Researcher: The binder, a nanobody, covers two strands, the last helix and the tail at the start of UPF0235 protein JJ873_06270 from Maricaulis sp. Here are both chains, each numbered sequentially from its first residue.
Target: MFETGSGQLDVRVRVTPKSAADSVEGLHVGADGKSALALRVRALPDKGKANKAVIALFADWARCAKRDIDVVRGATARIKTLRVSGSADQLTRIRQQLEALTHER
Starting nanobody: QVQLVESGGGLVQPGGSLRLSCAASGSIASMNTVGWYRQAPGEQRESVASMLGDLLTEYADSVKGRFTISRDNAKNTVALQMNSLKPEDTAVYYCHAIRRIRGRRYNYWGQGTQVTVSS

Predicted complex (target, then binder):
Amino acid sequence: MFETGSGQLDVRVRVTPKSAADSVEGLHVGADGKSALALRVRALPDKGKANKAVIALFADWARCAKRDIDVVRGATARIKTLRVSGSADQLTRIRQQLEALTHER
Amino acid sequence: QVQLVESGGGLVQPGGSLRLSCAASGSIASMNTVGWYRQAPGEQRESVASMLGDLLTEYADSVKGRFTISRDNAKNTVALQMNSLKPEDTAVYYCHAIRRIRGRRYNYWGQGTQVTVSS
């Protein structure tokens, strides 16, 4: 856990496209035991459309700017990695929001 | 009791690479957080990289884009791949793990491995 603030967060997400709504569904643990943030998006699985929708949904949930989020892994896959940039204070708040999901399980 | 033992440190030229490894005597899979810290002489120990399960990976600003943390639960190891090394990366690197049991947090530290980046 970072005591002096993070410079970069990489968040693992699991995306279900073609959903009825854009929503953050909480923590998903796969059959392999690996955790990810579950996201549903209305967007079709078109690479560009789905990734834009994922960025927008995460930005809204995390209360950060869309320009500060990049898909750095899994651009064409259901499992993606979002790289989040920001101030140390912003990244700390986002980390705490993600950590809270792990405490409920 | 969990013991953590680092390896892979050494002397390397600027721009070089090293891979640190941390072997655990207990289950890495049971750890809530695993990570790496470093301490240079006269400096405070600082976080370098950490993983909260597979959900979240964090890097210090000074190492982002150059270092990659990973773990192998089956082999009970945590690794730090360090690329594009700079003299300011010179430090003792410590493996770190956190286990939470009934709300209590237990910290485990390795003895450290020296990394020296010098011409």
């Amino acid at each position: 856990m970072f005591e002096t603030g993070s410079g970069q967060l990489d968040v693992r997400v699991r995306v279900t496209p073609k959903s009825a709504a854009d929503s953050v569904e909480g923590l998903h643990v796969g059959a392999d035991g690996k955790s990810a943030l579950a996201l549903r998006v209305r967007a079709l699985p078109d690479k560009g459309k789905a990734n834009k929708a994922v960025i927008a949904l995460f930005a809204d949930w995390a209360r950060c700017a869309k320009r500060d989020i990049d898909v750095v892994r899994g651009a064409t896959a259901r499992i993606k990695t979002l790289r989040v940039s920001g101030s140390a204070d912003q990244l700390t708040r986002i980390r705490q929001q993600l950590e809270a999901l792990t405490h409920e399980r | 009791q969990v013991q953590l033992v680092e390896s892979g440190g050494g002397l390397v030229q600027p721009g070089g690479s090293l891979r640190l490894s941390c072997a655990a005597s207990g289950s890495i899979a049971s750890m809530n957080t695993v990570g790496w810290y470093r301490q240079a002489p006269g400096e405070q120990r600082e976080s370098v990289a950490s993983m909260l399960g597979d959900l979240l990976t964090e890097y210090a600003d000074s190492v982002k884009g150059r270092f990659t943390i990973s773990r192998d639960n089956a082999k009970n190891t945590v690794a730090l791949q360090m690329n594009s090394l700079k003299p300011e990366d010179t430090a003792v690197y410590y493996c770190h793990a956190i286990r939470r049991i009934r709300g209590r947090r237990y910290n485990y530290w390795g003895q450290g491995t020296q990394v020296t980046v010098s011409s």
How does the nanobody sit on that surface?

Modeller: Mostly through CDR2. Its backbone pairs with target residues G7, Q8, D10 and R12. Binder L55 sits against target L27, A36, L37 and L98, while binder L56 covers target L9 and R95. Binder E58 forms a salt bridge with target R95, and binder R100, in CDR3, reaches target H103. Both the structures and the verdicts on binding here are computed, the verdicts from scores of predicted interfaces; nothing is measured.

Researcher: Start with T57I, in CDR2. Should I expect this mutation to leave binding to the target intact, or change it?

Modeller: Change it, much for the worse, by prediction. T57 stays in the reference. Its backbone bonds to the backbone of target D10, and I57 keeps that bond. The modelled losses are nearby: binder Y59 gives up a backbone bond to target Q8, and binder K64 no longer touches Q8. Perhaps a bulkier, greasy side chain suits this spot poorly, but the contacts alone don't account for so large a drop.

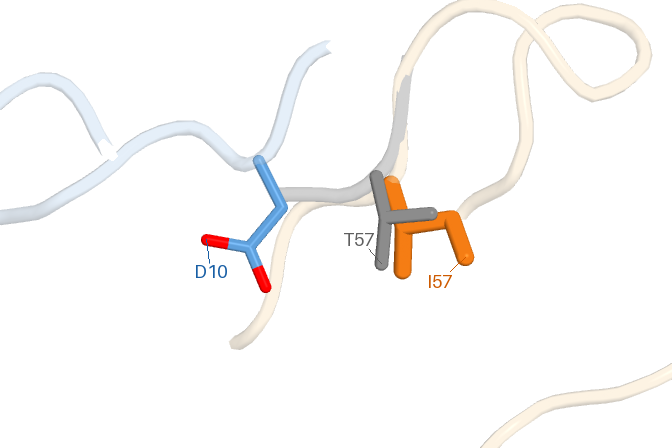
T57I: the old side chain is gray, the new one orange, and target residue D10 blue. These views use one predicted model apiece and draw its polar contacts as dashes; some don't hold up in repeat predictions, and the text doesn't count them.

Researcher: Next, L55T, also in CDR2. Predict the consequence for target engagement.

Modeller: Probably much weaker engagement, so L55 stays. In the reference, L55 lies against target L27, A36, L37 and L98, and its backbone bonds to R12 and S35. With T55 the model finds no placement it trusts, so there are no new contacts to read. A likely reason is that threonine, smaller and partly polar, gives those greasy neighbours too little to hold.

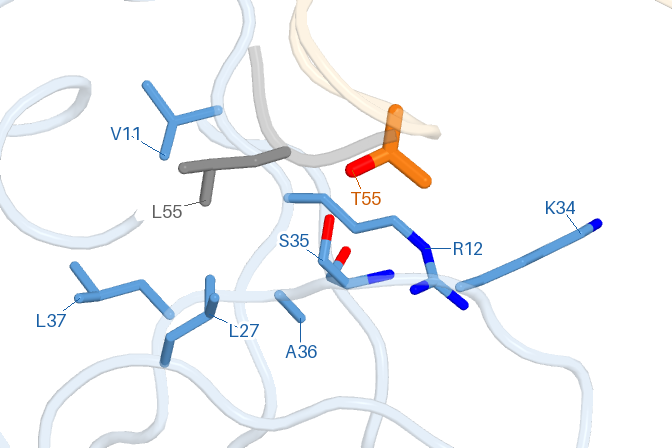
L55T, laid onto the earlier design's pose, with target residues V11, R12, L27, K34, S35, A36 and L37.

Researcher: Moving to CDR1, take T33K. Tighter or looser binding after this mutation?

Modeller: Neither, really, in the predictions, and the reference keeps T33. That threonine is only marginally in contact with target M1. K33 points toward two acidic target residues, E3 and E99, but makes only slight contact with them. Around it, binder Y37 swaps its bond to the M1 backbone for one to E3 and packs against M1, binder Q44 gains contact with target F2, and binder E58 loses its packing on R95. These gains and losses may roughly cancel.

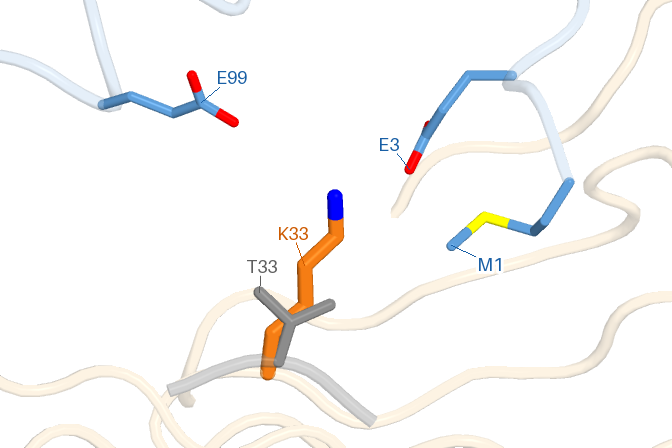
T33K beside target residues M1, E3 and E99.

Researcher: Back in CDR2, G53F puts a large aromatic ring where there is no side chain. Should I expect binding to stay intact, or change?

Modeller: Change, for the better, as predicted. This mutant becomes the reference. G53 has no steady contact with the target, whereas F53 rests on target T102, in the helix. One backbone bond between binder Y59 and target Q8 disappears, so the gain isn't free. The added contact surface of the ring plausibly outweighs that loss.

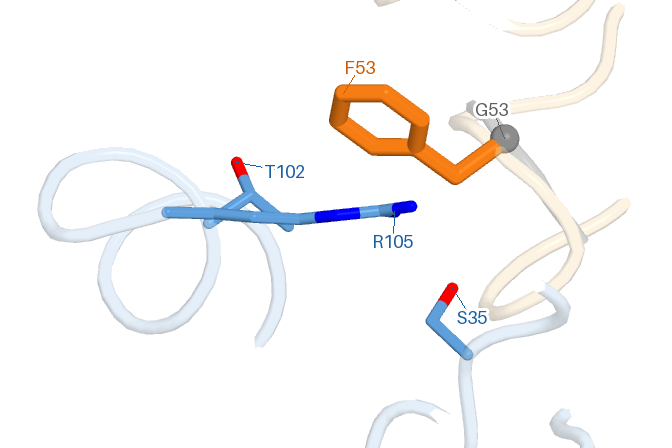
G53F with target residues S35, T102 and R105.

Researcher: With F53 in place, consider E58D, which keeps the negative charge on a shorter side chain. Predict the consequence for target engagement.

Modeller: Probably weaker engagement, so E58 stays. E58 packs on target L9 and R95 and forms a salt bridge with R95. D58 keeps the salt bridge and the L9 contact but loses the packing on R95. The inference is that charge alone isn't enough here, and that the extra length of glutamate helps it cover the arginine.

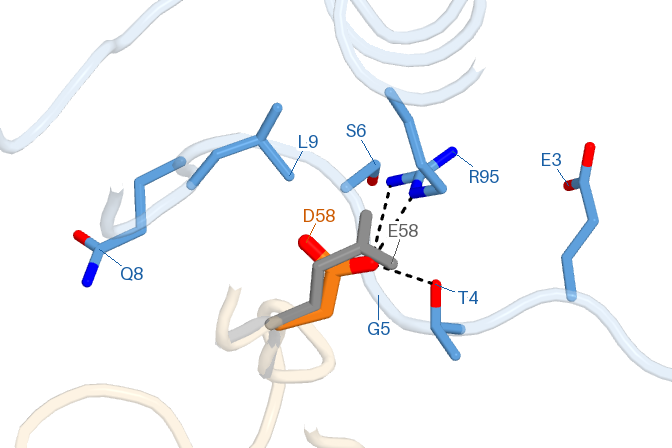
E58D with target residues E3, T4, G5, S6, Q8, L9 and R95.

Researcher: L55I keeps position 55 greasy and changes only the shape of the side chain. Tighter or looser?

Modeller: Looser, by prediction, and L55 remains. I55 still bonds to the R12 backbone and touches target L27, A36 and L37, but it loses L98. The neighbours rearrange too. Binder L52 moves its contact from T102 to L98, F53 gains L27, and the D54 side chain bonds to the S35 backbone, while L56 loses R95 and T57 loses its bond to D10. Isoleucine is as greasy as leucine, so the branching of the side chain probably matters here.

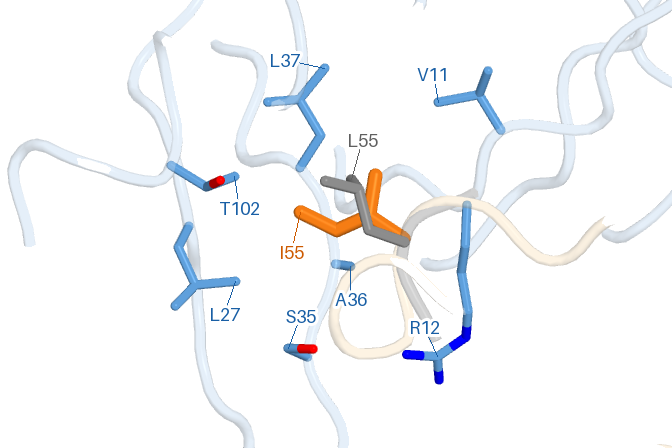
L55I with target residues V11, R12, L27, S35, A36, L37 and T102.

Researcher: One position along, L56Q swaps a greasy side chain for a polar one of similar length. Should I expect binding to stay intact, or change?

Modeller: Change, sharply for the worse in the predictions. The reference keeps L56, which lies on target L9, R95 and L98. The Q56 mutant yields no reliable modelled placement, so its own contacts can't be described. Glutamine has the reach but not the greasiness, which probably leaves L9 and L98 poorly matched.

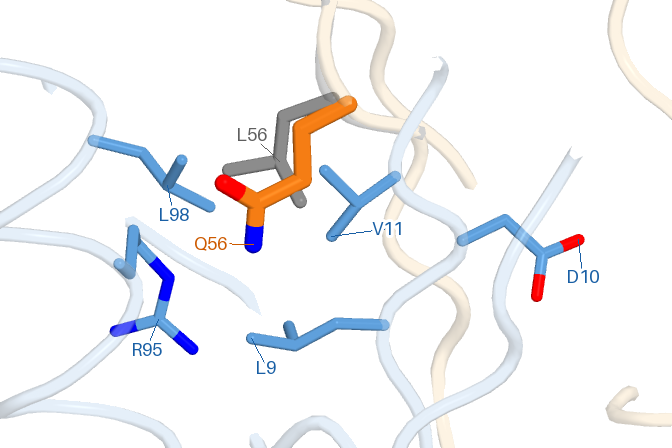
L56Q, laid onto the earlier design's pose, with target residues L9, D10, V11, R95 and L98.

Researcher: And L56S, small as well as polar? Predict the consequence for target engagement.

Modeller: Probably much weaker engagement, and L56 stays again. The contacts at stake are the same: target L9, R95 and L98. S56 also leaves the model without a dependable pose. Serine is both polar and short, so it likely can't replace leucine's contact with the two target leucines.

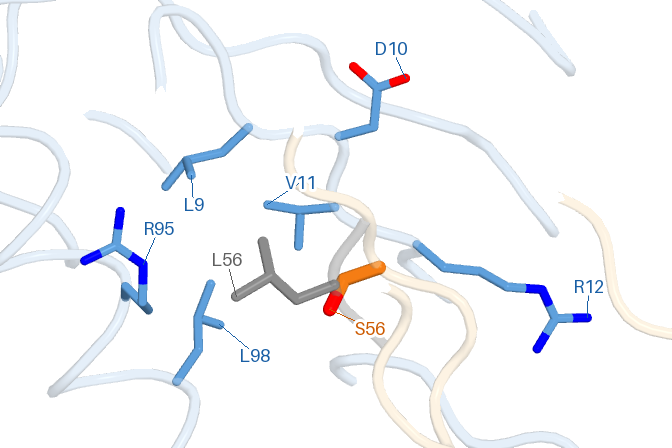
L56S, laid onto the earlier design's pose, with target residues L9, D10, V11, R12, R95 and L98.

Researcher: Return to position 53 with F53R, a long, positively charged side chain in place of the ring. Tighter or looser?

Modeller: Looser, as modelled, so F53 stays. The phenylalanine packs on target T102. R53 comes only marginally near T102 and S35. Target R105 is close by and carries the same positive charge, which may make arginine a poor substitute for a neutral ring.

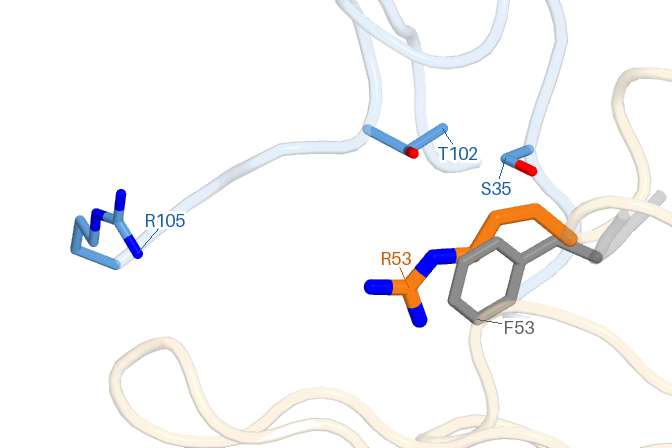
F53R with target residues S35, T102 and R105.

Researcher: F53Y keeps the ring and adds a hydroxyl. Should I expect binding to stay intact, or change?

Modeller: Stay intact, according to the predictions, and the reference keeps F53. Y53 still packs on target T102 and also touches target R105. That additional contact brings no predicted gain. Both residues offer an aromatic ring, which is probably the feature that counts.

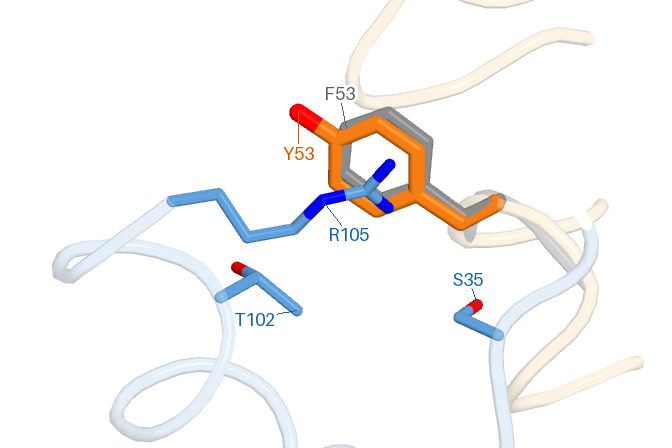
F53Y with target residues S35, T102 and R105.

Researcher: Now L55P, which puts proline in the middle of the CDR2 pairing. Predict the consequence for target engagement.

Modeller: Probably far weaker engagement, so L55 stays. L55 combines backbone bonding to R12 with side-chain contacts to target L27, A36, L37 and L98. For P55 the model offers no trustworthy pose. Proline lacks the backbone hydrogen that other residues can offer to a hydrogen bond, and its ring is rigid, so it's likely a poor fit for a segment that pairs through its backbone.

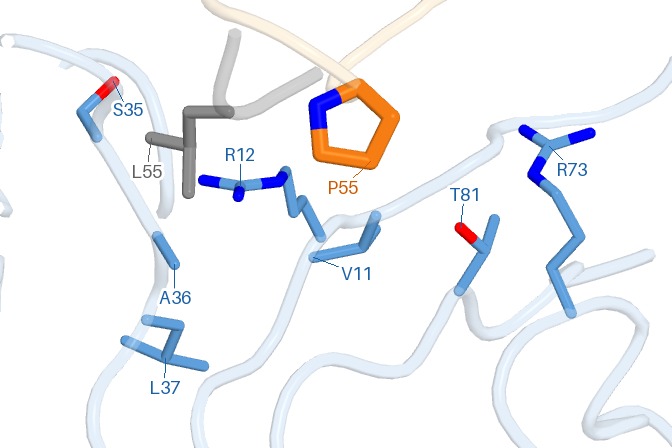
L55P, laid onto the earlier design's pose, with target residues V11, R12, S35, A36, L37, R73 and T81.

Researcher: Next door, D54E keeps the negative charge and lengthens the side chain. Tighter or looser?

Modeller: Tighter, by prediction, and this mutant becomes the reference, now carrying F53 and E54. D54 packs on target K34, and its backbone bonds to S35. E54 keeps the K34 contact, but its side chain now bonds to the S35 backbone. Binder D61 also gains contact with target S6. The added length probably lets the acid serve K34 and S35 together.

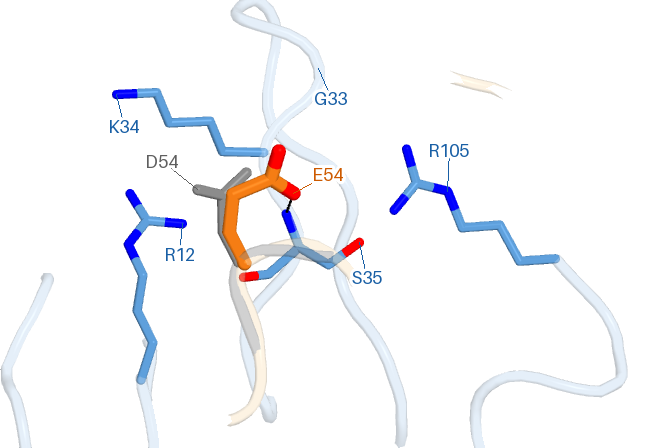
D54E with target residues R12, G33, K34, S35 and R105.

Researcher: L52G removes a side chain altogether, again in CDR2. Should I expect binding to stay intact, or change?

Modeller: Change, greatly for the worse as predicted. L52 stays. It packs on target E99 and T102, both in the helix. G52 leaves no confident model of the complex. Glycine has no side chain to cover the helix, and its flexibility may also unsettle the loop.

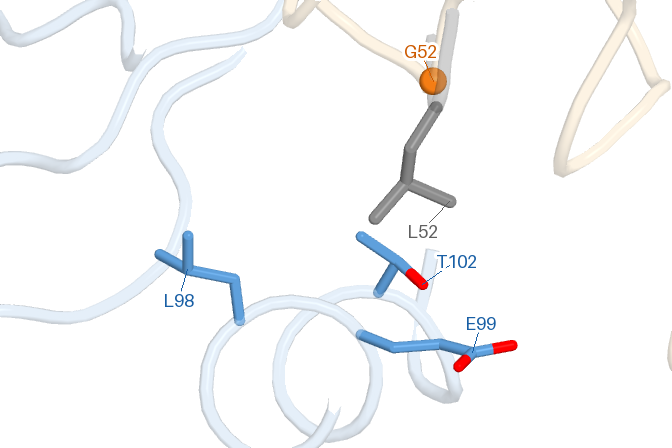
L52G, laid onto the earlier design's pose, with target residues L98, E99 and T102.

Researcher: In CDR3, I98D replaces a greasy residue with an acid. Predict the consequence for target engagement.

Modeller: Probably stronger engagement, and the reference now takes on D98 as well. Neither I98 nor D98 has a steady contact with the target, so any benefit is indirect. Elsewhere, binder E58 gains a bond to target S6 and binder Y59 gains backbone bonds to G7 and Q8, while D61 loses its contact with S6. Why a change at position 98 would produce those shifts isn't clear from the contacts.

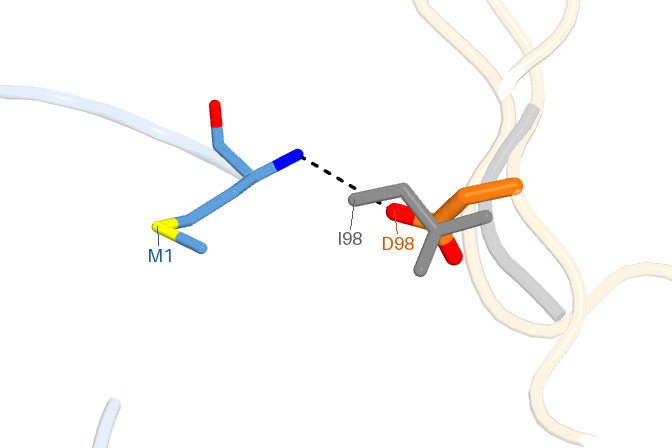
I98D, with target residue M1.

Researcher: With E54 and D98 present, F53G takes position 53 back to glycine. Tighter or looser?

Modeller: Looser, in the predictions, so F53 stays. F53 now packs on target T102 and R105, and G53 is left with a marginal approach to S35. The E54 side chain loses its bond to the S35 backbone, although the backbones of E54 and L55 now bond to S35. Binder S47 gains a bond to the M1 backbone, and binder R100 no longer packs on H103. The missing ring is the likeliest cost.

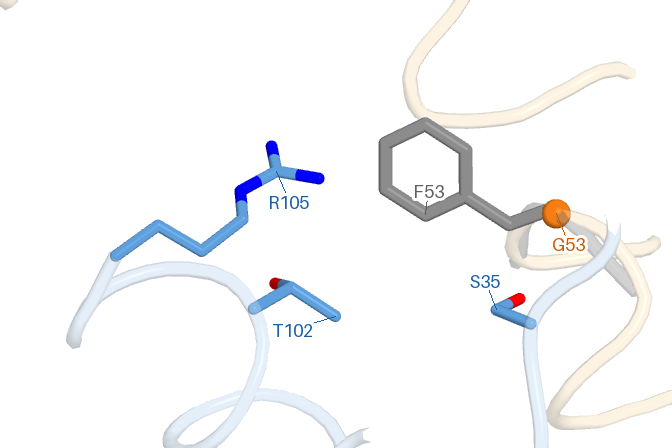
F53G with target residues S35, T102 and R105.

Researcher: S50N, at the start of CDR2, swaps one polar residue for a larger one. Should I expect binding to stay intact, or change?

Modeller: Stay intact, by prediction, and S50 remains in the reference. S50 packs on target F2, while N50 has no steady contact with the target. Losing that touch at no predicted cost suggests it contributes little.

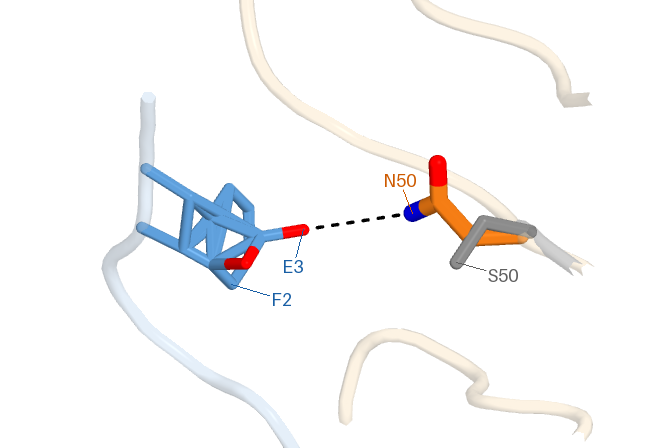
S50N with target residues F2 and E3.

Researcher: Y59F removes only a hydroxyl. Predict the consequence for target engagement.

Modeller: Probably no change in engagement, so Y59 stays. Both versions pair through the backbone with target G7 and Q8 and pack on Q8. F59 adds a backbone bond to S6, without a predicted benefit. The hydroxyl is apparently dispensable, since the ring and the backbone pairing both remain.

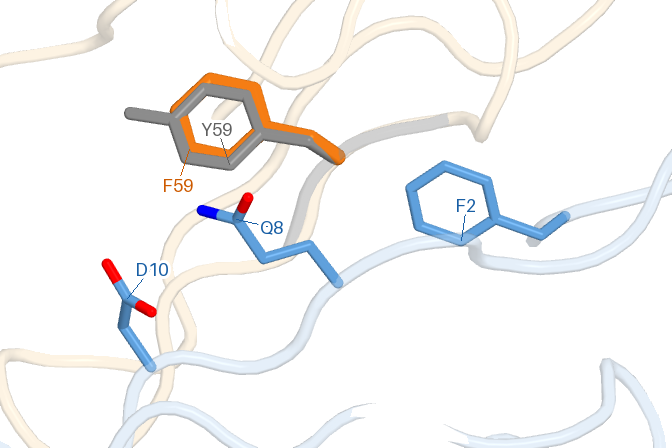
Y59F with target residues F2, Q8 and D10.

Researcher: Which design comes out ahead, then?

Modeller: The reference carrying G53F, D54E and I98D, predicted to bind far better than the starting nanobody.
Best design: QVQLVESGGGLVQPGGSLRLSCAASGSIASMNTVGWYRQAPGEQRESVASMLFELLTEYADSVKGRFTISRDNAKNTVALQMNSLKPEDTAVYYCHADRRIRGRRYNYWGQGTQVTVSS

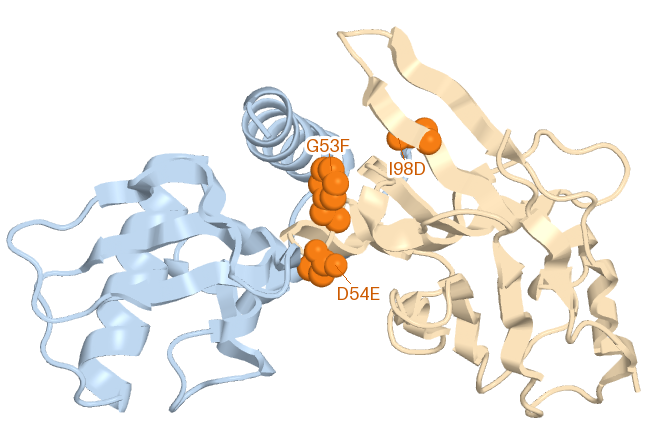
The whole complex, with the target pale blue, the nanobody pale orange, and the side chains that differ from the start shown as orange spheres.

Researcher: What does this target want from a binder?

Modeller: The predictions favor a CDR2 that pairs its backbone with the target strand from G7 to R12 while its side chains reach the helix. Binder positions 52, 55 and 56 carry much of the interface and call for leucine. At 55, even isoleucine is predicted to be worse, and threonine or proline far worse. At 56, polar replacements fail badly in the models, as does glycine at 52.

Position 53 favors an aromatic ring over T102 and R105; phenylalanine and tyrosine look equivalent, while glycine and arginine look weaker. Acids suit 54, facing K34, and 58, facing R95. Glutamate is predicted to beat aspartate at both, so length matters as well as charge. Threonine is favored over isoleucine at 57, for reasons the contacts leave open.

Positions 33, 50 and 59 tolerate the single mutation tried at each. Aspartate at 98 is favored without touching the target, so treat it as an observation rather than a rule. Above all, the predictions advise against polar side chains at 55 and 56, and against proline within the paired segment at 55.